# Reading the interface between a minibinder and a Crp/Fnr family regulator

The target is a Crp/Fnr family transcriptional regulator from the Terrabacteria group, possibly a single domain of it: MAEINMFRNSPDLRTVAAGEVLFREGDTGDVMYAVTEGALHLSVDGRVVDEVGPGQIVGEMALIDQSPRSATATAAVDSTIVPVDRKRFVYLVQEHPTFALLVMELMAARLRRANTGG

The starting design is a 93-residue minibinder: DPEELRARARELIPQAEELIRILEELIAKMPDDSSSKFRKQLFKFMKKQLKEIKKLARELVKSGDDKDVKKIDMIMRELKLSMMIINIYMEKQ

Co-folded model of the target and the binder:
């Protein structure tokens, strides 16, 4: 359930106050974020479509293929996050396959949940 | 448009198949032990997930439901992430 502990003492740990917007739909970006504490809401066209908590990530597509942000990320409660740019992502995957496994397991779970809506 | 959704789903299948083939080759070349154990676990998980993705994509080819857009986008994201991870390990020269 999360090798997120590798981020808890990160020197670039950031706080996001409840109600603060981390990024908006349509923004350009080149960083994904790991959530270490709290919760973020992902919204599209003003409607919340997902909630992301400790051990999860947001914003991965901007890092992967430089796509514009597909949703607005807003802190639902006071939260802490760690920014992960492409260089750091590459390093983490190379040195910690368990990090890559965490990311892939998270993506698989999101897809499974979407598919079993029946 | 249902036909567009089915066409998009159809395109996902060969992408998943190619990634599965690459992973099978990578797994076959890996040493049995040492520091590569977790990398092999990762590749095996990715392969298993890509097989599930291929199965889902085949179902989407027959569907064309409006809610398929989200599933198709999620599959595309997983394929892109899988490719990025594979490239990271293959580009280690």

The site is mostly helical and hydrophobic. The binder's second helix lies along the target from P97 to N115. Its third helix shares that stretch and also reaches the target's M61 to D65 and R86 to Q94.

All structures and outcomes here are computed, not measured. Each design makes several changes to the parent sequence, meaning the best one so far.

## 1. Positions 42, 45, 78 and 88

How do L42→A, F45→M, E78→K and I88→L alter the way the binder recognises the target?

Result: Predicted recognition worsens sharply.

The binder's F45 spans the target's L101, M104, E105 and A108, whereas methionine reaches only L101. The new A42, K78 and L88 let go of the target's A100, M107 and F89, respectively. Thinner hydrophobic contact along both helices probably outweighs the few gains nearby.

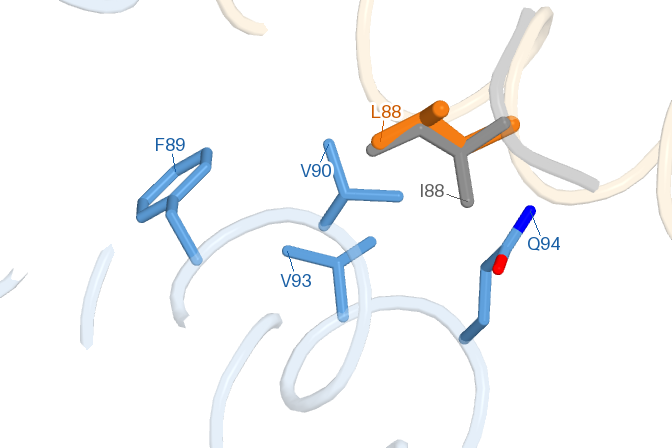
I88→L beside the target's F89, V90, V93 and Q94, with the old side chain gray, the new one orange and target residues blue. In every panel, a dashed line is a polar contact in that particular model; the text counts only contacts that most of the models share.

## 2. Positions 42, 82 and 85

How do L42→W, S82→L and I85→Y rate as modifications to binding?

Result: Harmful, the prediction says.

All three larger side chains touch the target's M104, and Y85 adds a hydrogen bond to the backbone of its A100. But the binder's F45 and Q49 lose the target's A108, and E78 loses M107. Extra bulk in one spot may prop the neighbouring surfaces apart.

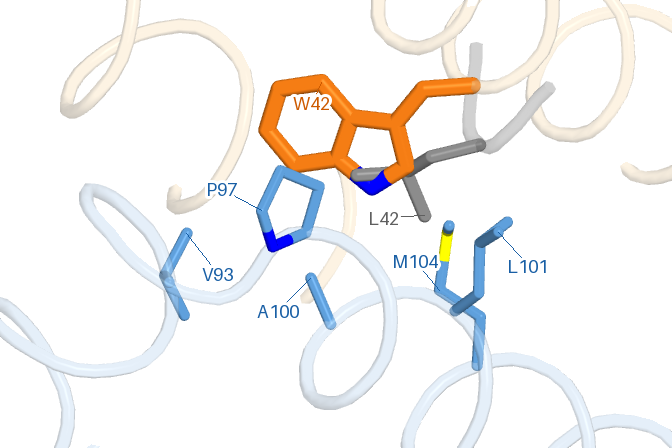
L42→W among the target's V93, P97, A100, L101 and M104.

## 3. Positions 49, 78, 84 and 85

Is the design with Q49→K, E78→R, M84→K and I85→V an improvement over the parent sequence?

Result: No, it is a large predicted step backward.

It cannot be placed reliably on the target, so only the old contacts offer clues. The binder's M84 sits among the target's L63, I64, R86 and F89. Lysine would bring a positive charge to that greasy patch, beside an arginine, which is one plausible cause.

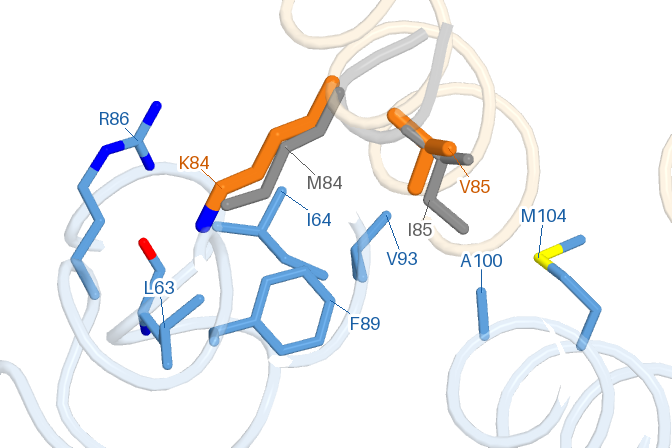
M84→K and I85→V laid onto the parent's pose, near the target's L63, I64, R86, F89 and M104.

## 4. Positions 74, 78 and 84

What effect do M74→L, E78→F and M84→F have on recognition?

Result: Recognition is predicted to improve, and this becomes the parent sequence.

At binder position 78, glutamate touches the target's M107 and hydrogen-bonds to the backbone of A108. Phenylalanine gives up that bond but covers M104, M107 and A108, likely a better match for such nonpolar partners. F84 retains methionine's neighbours, and L74 keeps the target's R110 and L111 while losing A114. The credit belongs to the set.

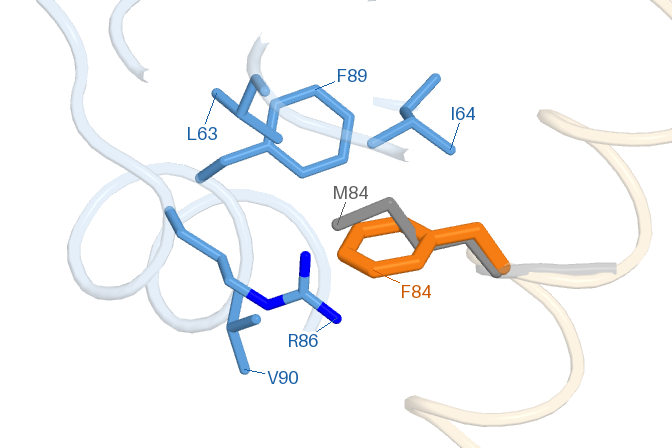
M84→F against the target's L63, I64, R86, F89 and V90.

## 5. Positions 45, 71, 77 and 89

Do F45→L, K71→R, R77→W and Y89→F strengthen or weaken the complex?

Result: They weaken the modelled complex considerably.

L45 falls short of the target's M104 and A108. W77 keeps the target's M61 but loses M107 and a hydrogen bond to its S70. Without a hydroxyl, the binder's position 89 no longer bonds to the target's V93 backbone. R71 does bond to the backbone at A114 and N115, apparently too little compensation.

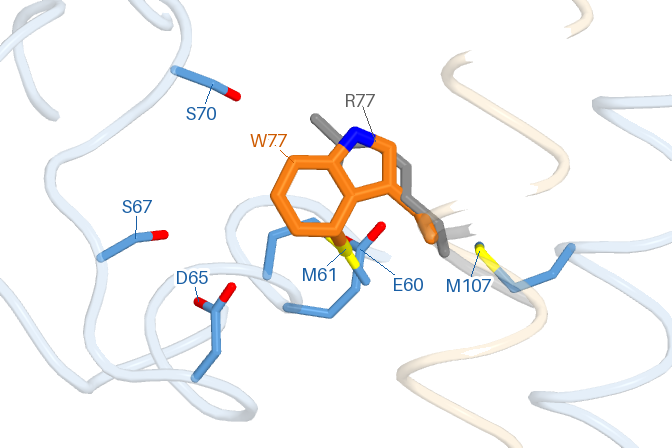
R77→W near the target's E60, M61, D65, S70 and M107.

## 6. Positions 45, 46, 53 and 89

How does recognition respond to F45→L, M46→Q, I53→S and Y89→R?

Result: Predicted recognition worsens.

This time L45 holds only the target's L101. Q46 still meets the target's M104, but with a polar amide. S53 and R89 merely graze L111 and V93, target residues their predecessors rest against. The likely cost is poorer cover for a hydrophobic surface.

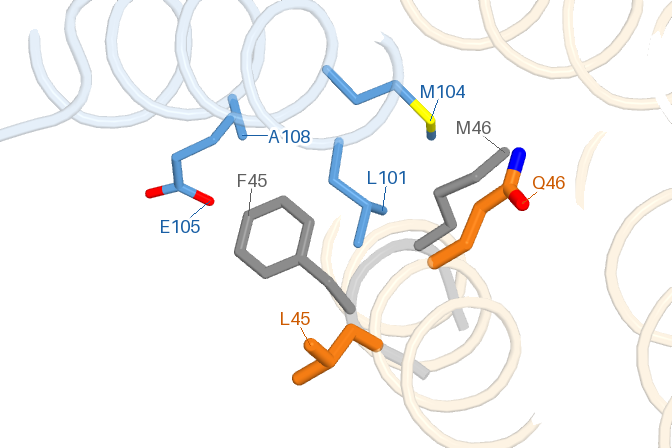
F45→L and M46→Q facing the target's L101, M104, E105 and A108.

## 7. Positions 45, 74, 78 and 84

How should we rate F45→D, L74→V, F78→L and F84→L?

Result: Very harmful to predicted binding.

V74 keeps the same partners, but each lost ring shrinks the footprint. On the target, D45 retains only L101, L78 only M107, and L84 only I64 and F89. Leucine seems a poor stand-in for a broad aromatic face here, and aspartate may also be unwelcome near the target's E105.

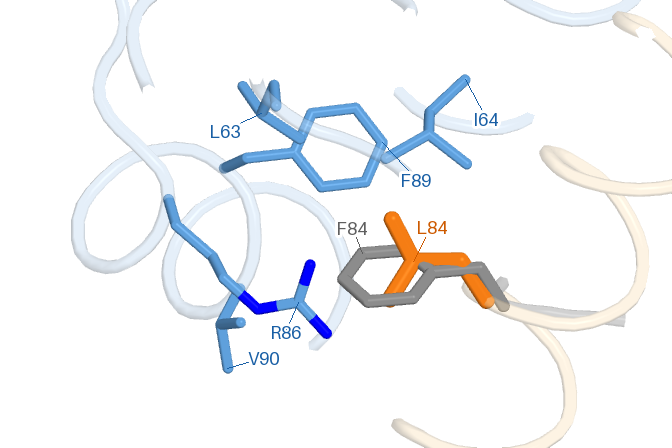
F84→L beside the target's L63, I64, R86, F89 and V90.

## 8. Positions 70, 77 and 80

Do K70→Y, R77→F and K80→R improve on the parent sequence?

Result: No, predicted binding is on par, and the parent stays.

Y70 extends from the target's A114 to V44 and V49 on its strands. F77 trades the hydrogen bond to the target's S70 for contact with E60 and I64, while R80 preserves the salt bridge to D65. Losses elsewhere, at the target's L63, P97 and V103, may cancel the gains.

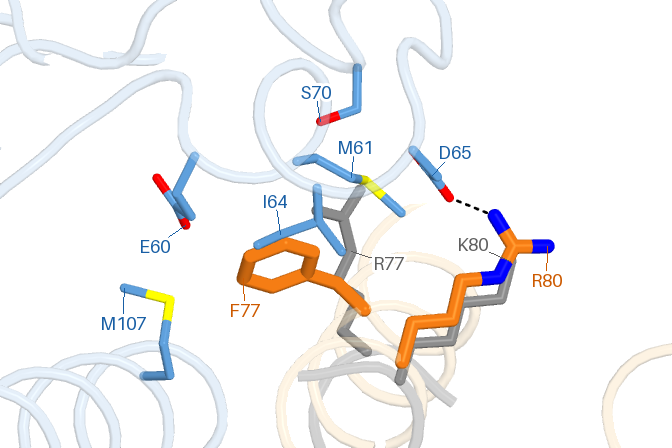
R77→F and K80→R near the target's E60, M61, I64, D65 and M107.

## 9. Positions 39, 41, 42 and 81

What do R39→F, Q41→E, L42→A and L81→M do for recognition?

Result: Predicted recognition improves, and all four changes are carried forward.

F39 adds the target's V93 to arginine's contact with P97, offering a ring to two nonpolar residues. Flexible M81 keeps leucine's partners (the target's I64, F89, V103, M104 and M107) and also reaches E60. E41 and A42 both touch the target's L101, though the binder's Y89 loses V93. L42→A also appears in design 1, so it is evidently tolerable in the right company.

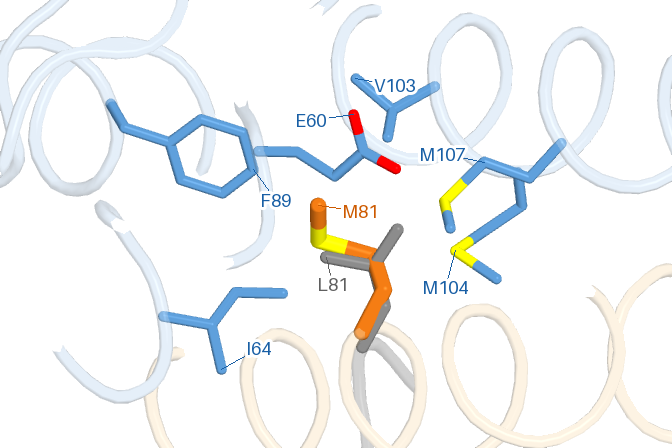
L81→M among the target's E60, I64, F89, V103, M104 and M107.

## 10. Positions 38, 67 and 77

Is the complex stronger or weaker with F38→G, K67→S and R77→D?

Result: Neither, by the prediction, so the parent stands.

Glycine gives up most of F38's contact with the target's P97 and T98, and binder position 67 makes no lasting contact either way. D77 forfeits arginine's salt bridge to the target's E60 and hydrogen bond to its S70, but removes a positive charge near its R110. Those effects may offset each other.

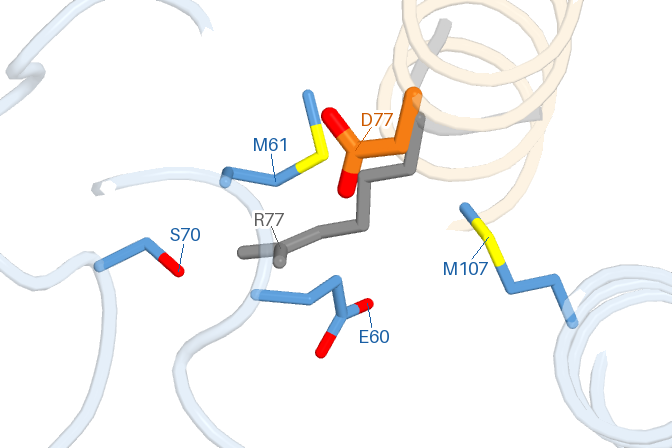
R77→D near the target's E60, M61, S70 and M107.

## 11. Positions 42, 71, 78 and 84

How is recognition altered by A42→V, K71→H, F78→V and F84→V?

Result: It worsens in the prediction.

V42 gains the target's P97, and H71 hydrogen-bonds to the backbone at A114 and N115. However, V78 loses the target's M104 and A108, and V84 only brushes R86 and F89. Valine is probably too short for the spaces the rings fill.

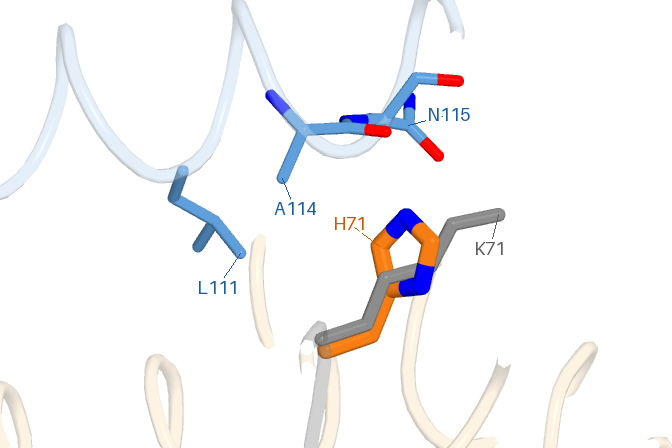
K71→H beside the target's L111, A114 and N115.

## 12. Positions 46, 78 and 85

Where do M46→F, F78→I and I85→K rate as changes to binding?

Result: Predicted to be severely harmful.

No dependable bound arrangement emerges. In the parent, all three positions touch the target's M104, and I85 also meets its A100. Crowding from F46, lost cover from I78 or a buried charge from K85 could each be responsible.

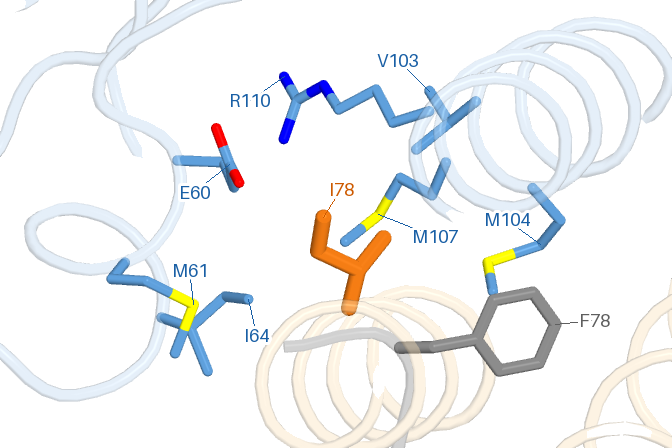
F78→I laid onto the parent's pose, near the target's M61, I64, V103, M104 and M107.

## 13. Positions 38, 70, 75 and 77

Is the combination of F38→G, K70→Y, I75→M and R77→D better than the parent sequence?

Result: Yes, a predicted improvement, and it becomes the new parent.

Y70 adds the target's V49 to lysine's contact with A114, and M75 takes over isoleucine's place against L111. G38 and D77 shed contacts as in design 10. That design's level outcome points toward Y70 and M75, perhaps through wider nonpolar cover. Neither is isolated, though, and Y70 also features in design 8, which only ties its parent.

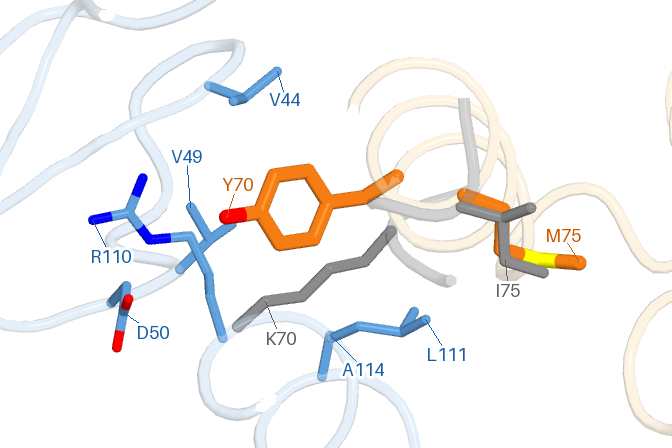
K70→Y and I75→M near the target's V44, V49, R110, L111 and A114.

## 14. Positions 33, 35, 42 and 82

How do D33→T, S35→K, A42→L and S82→T affect recognition?

Result: Predicted recognition looks essentially the same, and the parent is kept.

Binder positions 33 and 35 stay clear of the target, and T82 skims the target's M104 as serine does. L42 adds the target's A100 and M104, while the binder's M81 loses V103. More contact at position 42 does not appear to pay off by itself.

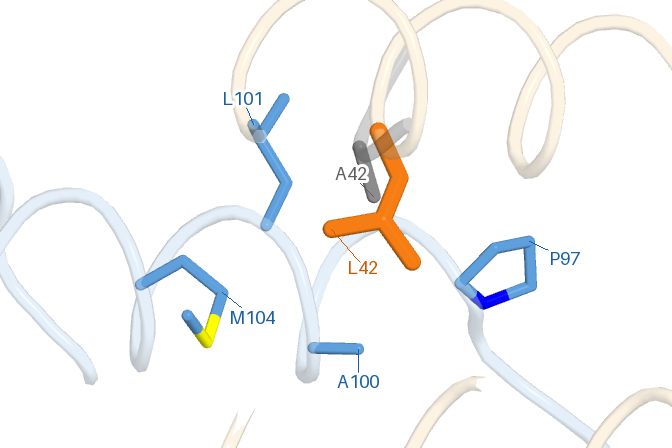
A42→L beside the target's P97, A100, L101 and M104.

## 15. Positions 39, 56 and 84

Do F39→L, L56→T and F84→P tighten or loosen the complex?

Result: They are predicted to weaken it greatly.

L39 loses the target's V93 and scarcely reaches P97, and T56 drops away from N115. P84 keeps the target's I64 but loses R86 and F89. Proline also lacks the amide hydrogen a helix needs, so it may distort the binder's third helix.

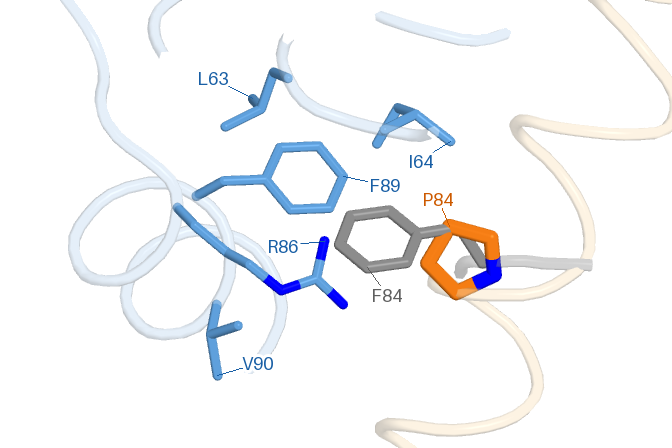
F84→P beside the target's L63, I64, R86, F89 and V90.

## 16. Positions 42, 45, 71 and 82

How do A42→Y, F45→N, K71→M and S82→W change the way the target is recognised?

Result: Predicted recognition becomes much worse.

N45 holds none of phenylalanine's contacts along the target helix. Y42 gains no partner beyond the target's L101, while M71 picks up L111 and W82 settles against M104. The missing ring at 45 is a likely culprit, although the added bulk may contribute.

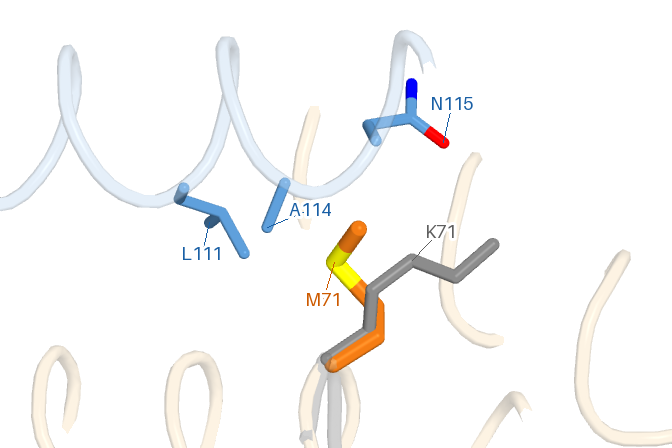
K71→M beside the target's L111, A114 and N115.

## What this target wants

The best sequence is design 13, predicted to bind far better than the start, with a confidently modelled interface: DPEELRARARELIPQAEELIRILEELIAKMPDDSSSKGFKEAFKFMKKQLKEIKKLARELVKSGDDKDVYKIDLMMDFLKMSMFIINIYMEKQ

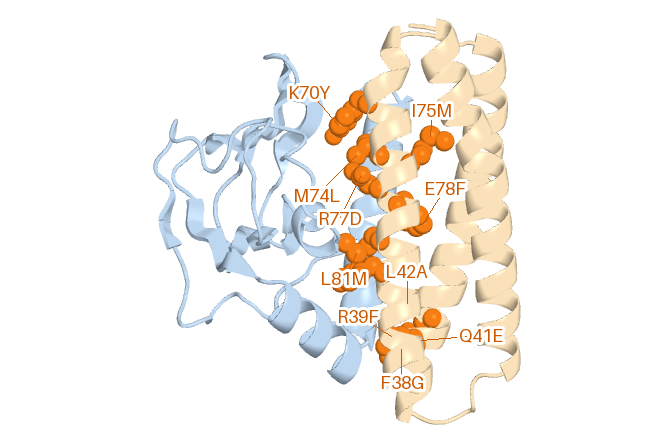
The final complex, with the target pale blue, the binder pale orange and side chains that differ from the start as orange spheres.

The predictions favor a broad hydrophobic face built around three binder phenylalanines. F45 covers the target's L101, M104, E105 and A108, F78 covers M104, M107 and A108, and F84 meets I64, R86 and F89. Every design that replaces one of these rings fares worse, though always with other changes alongside.

Between the rings, the predictions favor medium-sized nonpolar side chains: the binder's M46, M81 and I85 around the target's M104, I53, L74 and M75 around L111, and I88 against V90 and V93. At the edges, aromatic F39 and Y70 reach the target's V93 and V49, and a positive side chain at binder position 80 pairs with its D65. Binder positions 38 and 77 look more forgiving, and alanine suffices at 42.

The predictions argue against shrinking the central rings, putting lysine at 84 or 85, placing proline in the third helix, or crowding positions 42 and 82 with large side chains together.